# Fitting an antibody to an EcoEI R protein C-terminal domain

This site asks a binder to cover greasy helical side chains while satisfying the acids, amides and backbone groups among them. It belongs to an EcoEI R protein C-terminal domain-containing protein from Eubacteriales.

Target sequence: MLYKYSDLAQQVLQTLLERYMNDGIRDIADTKILEQKEFQHFGSPMKIAKLFGSRAAYLQAVKELQDELYSA

Starting antibody Fv: VH: EVQLVESGGGLVQPGGSLRLSCAASGFTISDYKMHWVRQAPGKGLEWVARIKPSDGDTRYADSVKGRFTISADTSKNTAYLQMNSLRAEDTAVYYCAKQDTSPKILGMDVWGQGTLVTVSS VL: DIQMTQSPSSLSASVGDRVTITCRASQDSRIFSRYLSAWYQQKPGKAPKLLIYWLSKLQSGVPSRFSGSGSGTDFTLTISSLQPEDFATYYCQQLRKNSSTFGQGTKVEIK

Numbering is sequential along each chain. Antibody residues are marked heavy or light, and unmarked residues are the target's. All structures and effects come from computation, with no experimental measurement. Each trial modifies the working design, the best so far, and is compared with it.

## Trial 1: What happens with arginine in place of heavy Lys104, tyrosine in place of light Phe32 and methionine in place of light Lys97?

Result: Computed binding goes down sharply. Originally, heavy Lys104 (CDR-H3) lies along Asn22 to Gly24, light Phe32 (CDR-L1) nestles among Leu2, Tyr3, Gln10, Leu13 and Gln14, and light Lys97 (CDR-L3) meets Glu68. The variant cannot be placed reliably, so the cause is unclear.

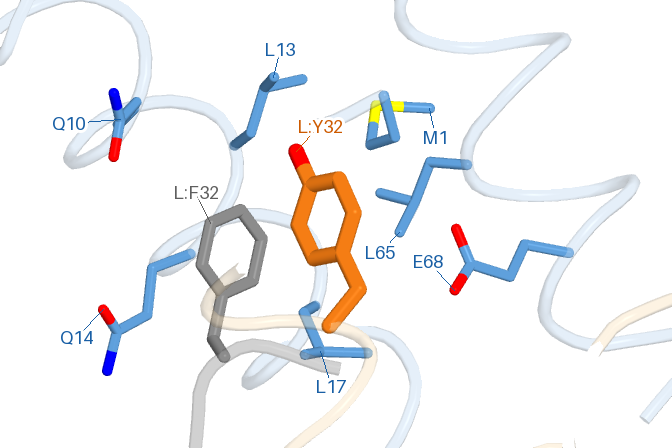
Tyrosine in place of light Phe32 near Gln10, Leu13 and Gln14, with the old side chain gray, the new orange and target residues blue. Throughout, dashed lines are the polar contacts of just the one model drawn; a bond that most other predictions lack is treated as absent in the text.

## Trial 2: How does the design fare with arginine in place of light Lys57 and glutamine in place of light Asn98?

Result: It is a better predicted binder, and both substitutions are kept. Light Arg57 (CDR-L2) preserves lysine's hydrogen bonds to Asn22 and the Met21 backbone, and also rests against Met21, plausibly helped by its flat guanidinium group. Light 98 (CDR-L3) only grazes Ser71 either way.

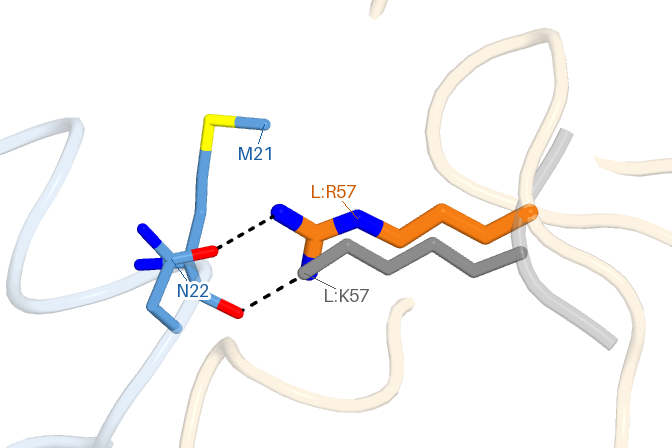
Arginine in place of light Lys57, beside Met21 and Asn22.

## Trial 3: What follows from glutamate in place of heavy Asp57, isoleucine in place of heavy Thr101 and phenylalanine in place of light Leu95?

Result: The variant scores above the working design and replaces it. Heavy Ile101 (CDR-H3) keeps a backbone hydrogen bond to Tyr70 and adds nonpolar contact. Light 95 (CDR-L3) loses its backbone bond to Ser71, heavy 57 (CDR-H2) has no steady partner, and heavy Lys33 gains a bond to Ala72. Credit cannot be divided among the substitutions.

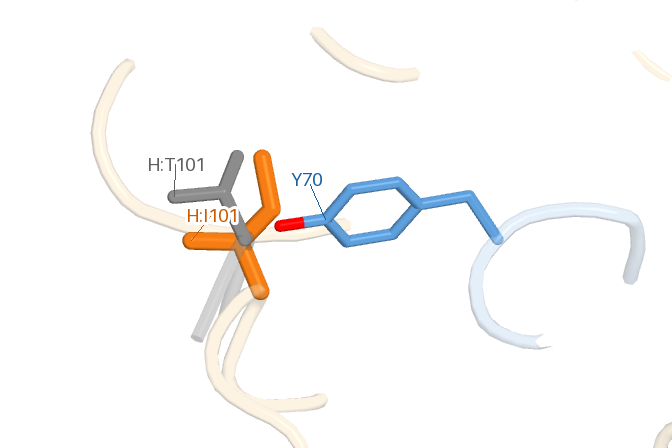
Isoleucine in place of heavy Thr101, beside Tyr70.

## Trial 4: What about aspartate in place of heavy Arg59 and glutamine in place of light Phe32?

Result: This is a poorer predicted binder. Heavy 59 (CDR-H2) loses its hydrogen bond to the Ser71 backbone. Light Gln32 leaves the ring's niche for Leu17 and Leu65, and the binder shifts. Either loss could be responsible.

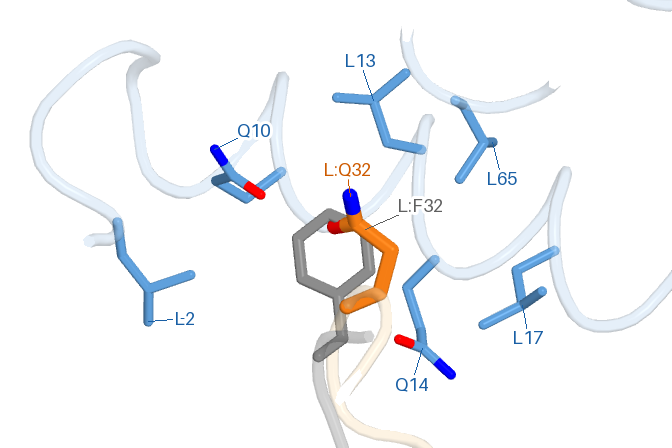
Glutamine in place of light Phe32, with Leu2, Leu13, Leu17 and Leu65.

## Trial 5: What does leucine in place of light Arg34 do?

Result: Computed binding drops steeply. In CDR-L1, arginine lies against Leu17 and Met21 and forms a salt bridge with Glu18. Leucine touches Leu17 and Glu18 but loses Met21 and the bridge, suggesting that this spot needs reach and positive charge.

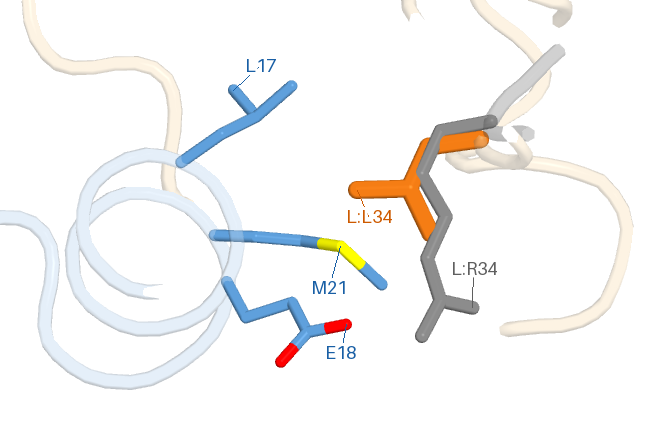
Leucine in place of light Arg34, near Leu17, Glu18 and Met21.

## Trial 6: How does methionine in place of light Arg57 compare?

Result: It scores far below the working design. Methionine retains contact with Met21 but loses the hydrogen bonds to that residue's backbone and to Asn22. Nonpolar contact alone apparently cannot replace these donors.

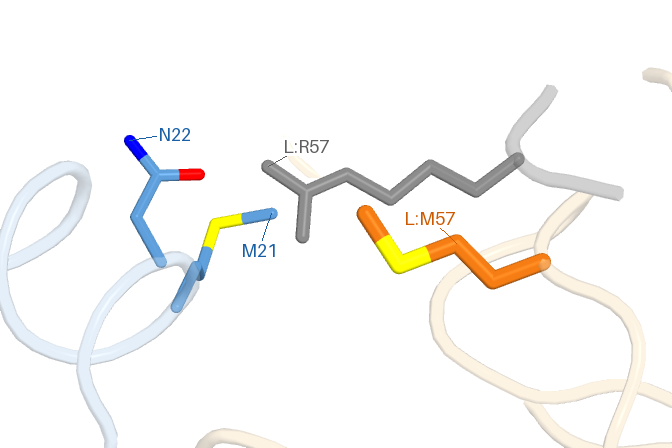
Methionine in place of light Arg57, beside Met21 and Asn22.

## Trial 7: What is the effect of proline in place of heavy Lys33?

Result: Computed binding goes down. This CDR-H1 lysine leans on Tyr70 and hydrogen-bonds to the Ala72 backbone. Proline, short and without a donor, only brushes Tyr70. Heavy Ile101 also loses its bond to Tyr70, so the disturbance seems to spread.

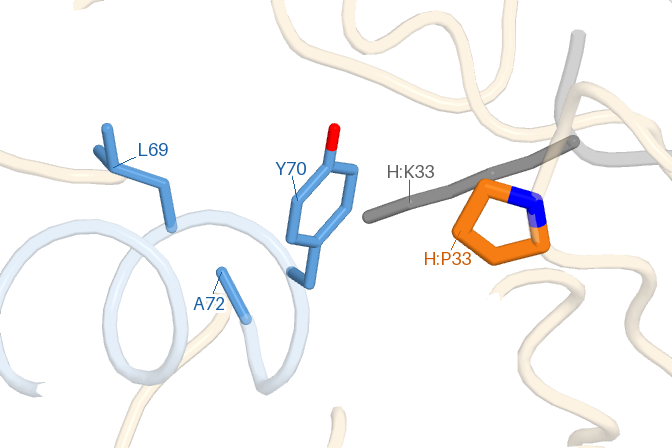
Proline in place of heavy Lys33, near Leu69, Tyr70 and Ala72.

## Trial 8: What changes with leucine in place of heavy Ile101?

Result: The variant scores about level, and isoleucine stays. Leucine hardly reaches Tyr70, giving up both the close fit and the backbone hydrogen bond. Neither appears essential here.

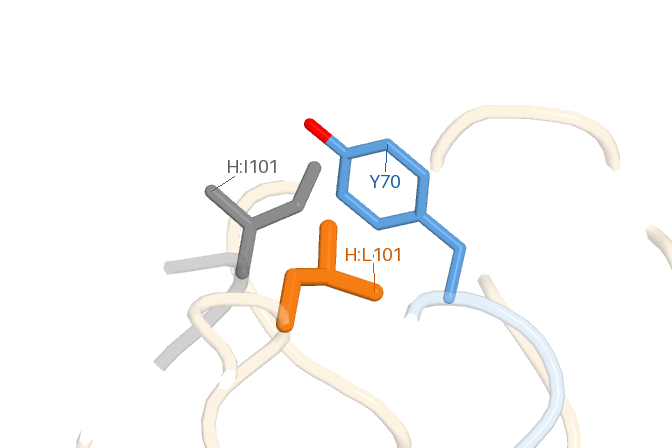
Leucine in place of heavy Ile101, beside Tyr70.

## Trial 9: What comes of isoleucine in place of light Ser29?

Result: Computed binding goes up, and this becomes the working design. Neither side chain at this CDR-L1 position touches the target steadily. Light Gln98 gains a backbone hydrogen bond to Ser71, but the local contacts do not explain the gain, which may be indirect.

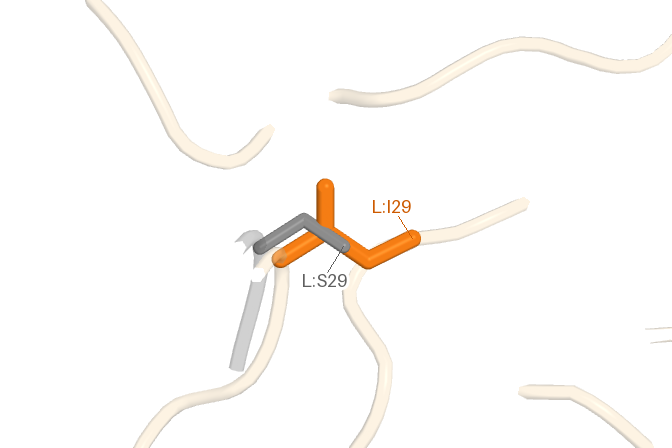
Isoleucine in place of light Ser29, with no target residue close enough to draw.

## Trial 10: What happens with phenylalanine in place of heavy Arg50 and valine in place of heavy Ile101?

Result: The pair makes a much poorer predicted binder. Heavy Arg50 (CDR-H2) hydrogen-bonds to the backbone of Tyr70 and Ala72, whereas phenylalanine merely rests on Ala72. Heavy Val101 keeps its Tyr70 bond and adds contact with Arg26. The missing donor is a plausible cause, though it is not isolated.

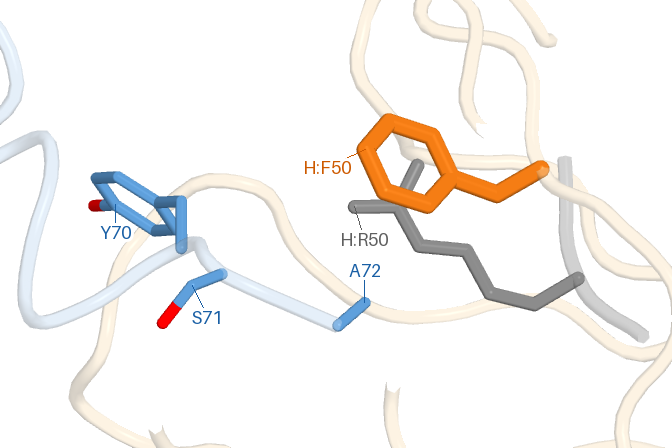
Phenylalanine in place of heavy Arg50, near Tyr70, Ser71 and Ala72.

## Trial 11: What does glutamate in place of light Phe32 do?

Result: Computed binding falls a long way. Glutamate still meets Leu2, Leu13 and Gln14 and reaches Leu17, but loses Gln10 and Tyr3, including the backbone bond to Tyr3. Trading a ring for a charge among leucines is probably costly.

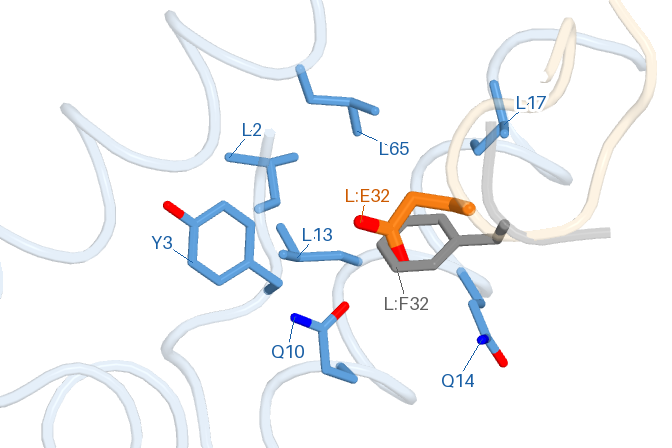
Glutamate in place of light Phe32, with Leu2, Tyr3, Leu13 and Leu17.

## Trial 12: What about isoleucine in place of light Arg34, asparagine in place of light Arg57 and asparagine in place of light Gln98?

Result: Together they score far below the working design. Light Ile34 touches Leu17, Glu18 and Met21 but cannot form the salt bridge. Light Asn57, seemingly too short, loses the bonds to Met21 and Asn22, and light Asn98 loses its Ser71 bond. The arginine losses echo trials 5 and 6.

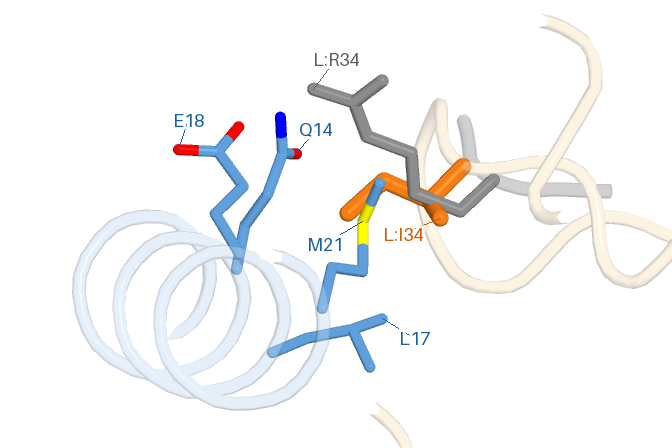
Isoleucine in place of light Arg34, near Leu17, Glu18 and Met21.

## Trial 13: How does the design fare with tyrosine in place of heavy Arg59 and asparagine in place of light Arg96?

Result: It is a far poorer predicted binder. Light 96 (CDR-L3) forfeits its salt bridge with Glu68, and heavy 59 its bond to Ser71. Heavy Arg50 and heavy Ile101 lose their bonds too, suggesting a looser hold on the target's C-terminus. The substitutions' separate costs are unknown.

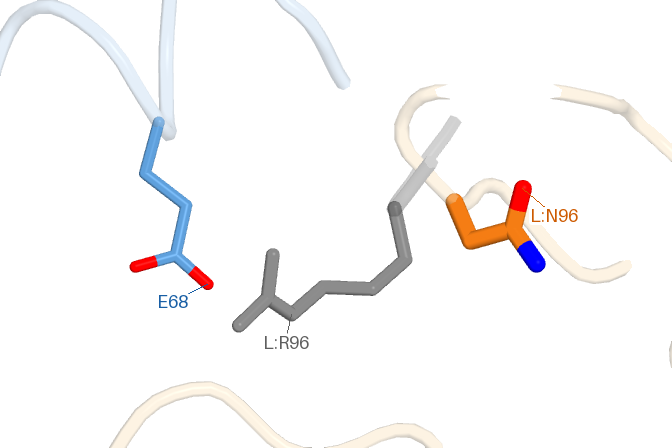
Asparagine in place of light Arg96, beside Glu68.

## Trial 14: What is the effect of lysine in place of light Arg57?

Result: Computed binding goes down. Lysine keeps the hydrogen bonds to Met21 and Asn22 but no longer lies against Met21. This isolates one substitution from trial 2 in reverse, and suggests that arginine's extra contact matters.

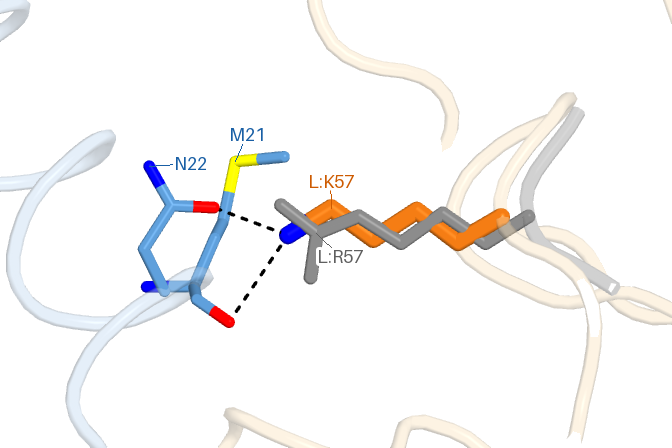
Lysine in place of light Arg57, beside Met21 and Asn22.

## Trial 15: What does leucine in place of heavy Ile101 do with light Ile29 present?

Result: Computed binding is essentially unchanged, and isoleucine remains. This time the backbone hydrogen bond to Tyr70 survives. With trial 8, this suggests that either branching pattern fits.

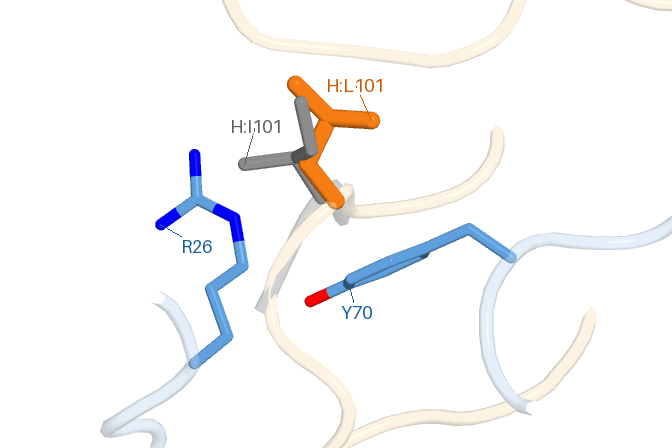
Leucine in place of heavy Ile101, near Arg26 and Tyr70.

## Trial 16: How does lysine in place of heavy Arg50 compare?

Result: It scores about the same and is not adopted. Lysine bonds to the Ser71 backbone instead of Tyr70 and Ala72. Heavy Arg59 and heavy Ile101 lose their bonds, while heavy Gln99 picks up Ala72. Donors around the target's tail seem able to exchange partners.

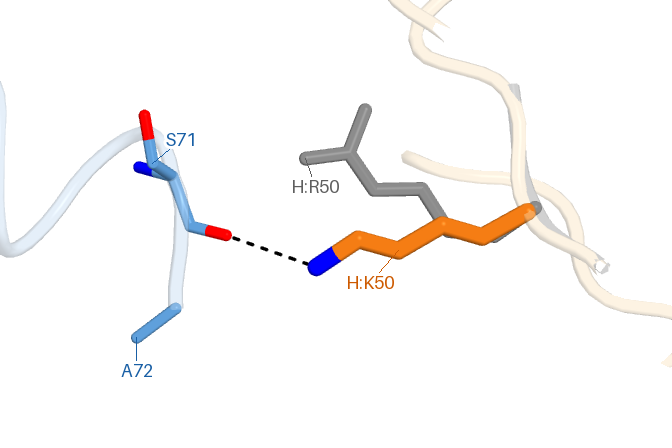
Lysine in place of heavy Arg50 near Ser71 and Ala72, with the old binder laid onto the new pose.

## Trial 17: What follows from alanine in place of light Phe32 and glutamine in place of light Arg57?

Result: The variant is a much poorer predicted binder. Light Ala32 reaches only Gln14 and Leu17, vacating most of the ring's niche. Light Gln57 skims Met21 without arginine's hydrogen bonds, and heavy Arg50 and heavy Arg59 lose theirs as well. Both substitutions probably contribute.

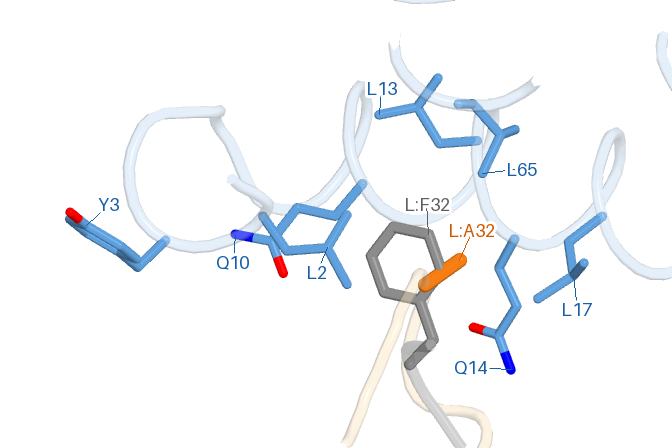
Alanine in place of light Phe32, with Leu2, Tyr3, Gln14 and Leu17.

## Trial 18: What happens with leucine in place of heavy Ser102, leucine in place of light Ile31 and glutamate in place of light Arg96?

Result: Computed binding goes down heavily. Light Glu96 sets a negative charge beside Glu68, where the salt bridge was. Light Leu31 (CDR-L1) keeps Leu17 and Glu68 but loses Leu69, while heavy 102 (CDR-H3) stays marginal. Repulsion is a likely contributor, though it is not tested alone.

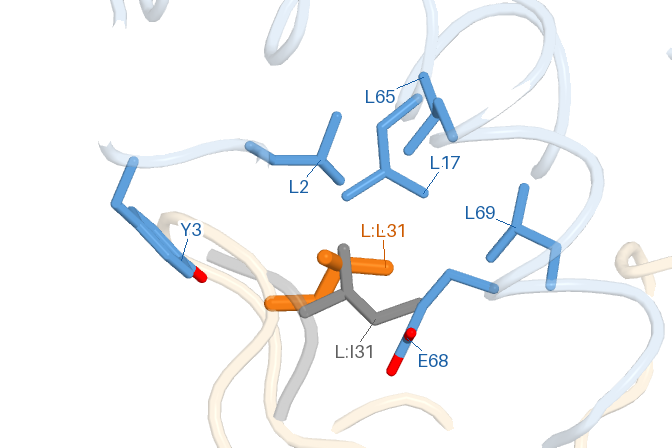
Leucine in place of light Ile31, near Leu17, Glu68 and Leu69.

## Which design comes out on top?

The design from trial 9 is the best, a far better predicted binder than the start, with a confidently modelled interface. It carries heavy Glu57 and Ile101, and light Ile29, Arg57, Phe95 and Gln98.

Final sequences: VH: EVQLVESGGGLVQPGGSLRLSCAASGFTISDYKMHWVRQAPGKGLEWVARIKPSDGETRYADSVKGRFTISADTSKNTAYLQMNSLRAEDTAVYYCAKQDISPKILGMDVWGQGTLVTVSS VL: DIQMTQSPSSLSASVGDRVTITCRASQDIRIFSRYLSAWYQQKPGKAPKLLIYWLSRLQSGVPSRFSGSGSGTDFTLTISSLQPEDFATYYCQQFRKQSSTFGQGTKVEIK

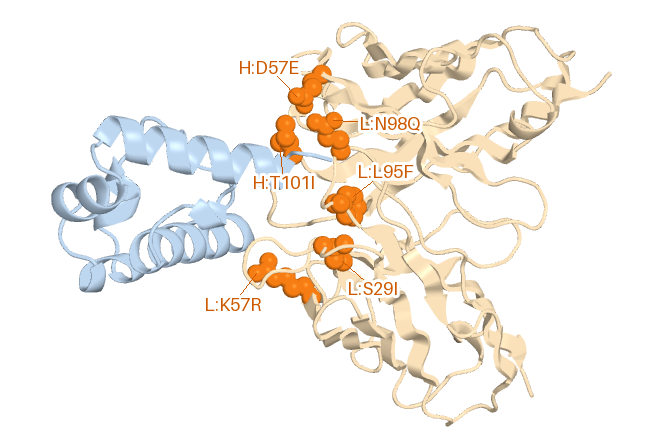
The whole final complex, with the target pale blue, the binder pale orange and side chains that differ from the start as orange spheres.

## What does this target want from a binder?

The predictions favor nonpolar contact across the helices, bordered by long, positively charged donors. Phenylalanine suits light 32, in the niche around Leu2, Tyr3 and Leu13. Light Ile31, light Trp54 and heavy Pro103 surround Leu69, and heavy Lys104 lies along the Asn22 to Gly24 turn, though none is tested alone.

Arginine is favored at light 34, opposite Glu18, and at light 57, where it combines hydrogen bonding with contact against Met21. Combined trials also point to arginine at light 96, opposite Glu68.

At the target's tail, the predictions favor lysine at heavy 33, arginine or lysine at heavy 50 and, less certainly, arginine at heavy 59. Heavy 101 accepts isoleucine or leucine, and light 29 prefers isoleucine to serine for unclear reasons.

The models argue against an acid at light 32 or beside Glu68, neutral replacements for the light-chain arginines at 34, 57 and 96, and proline at heavy 33.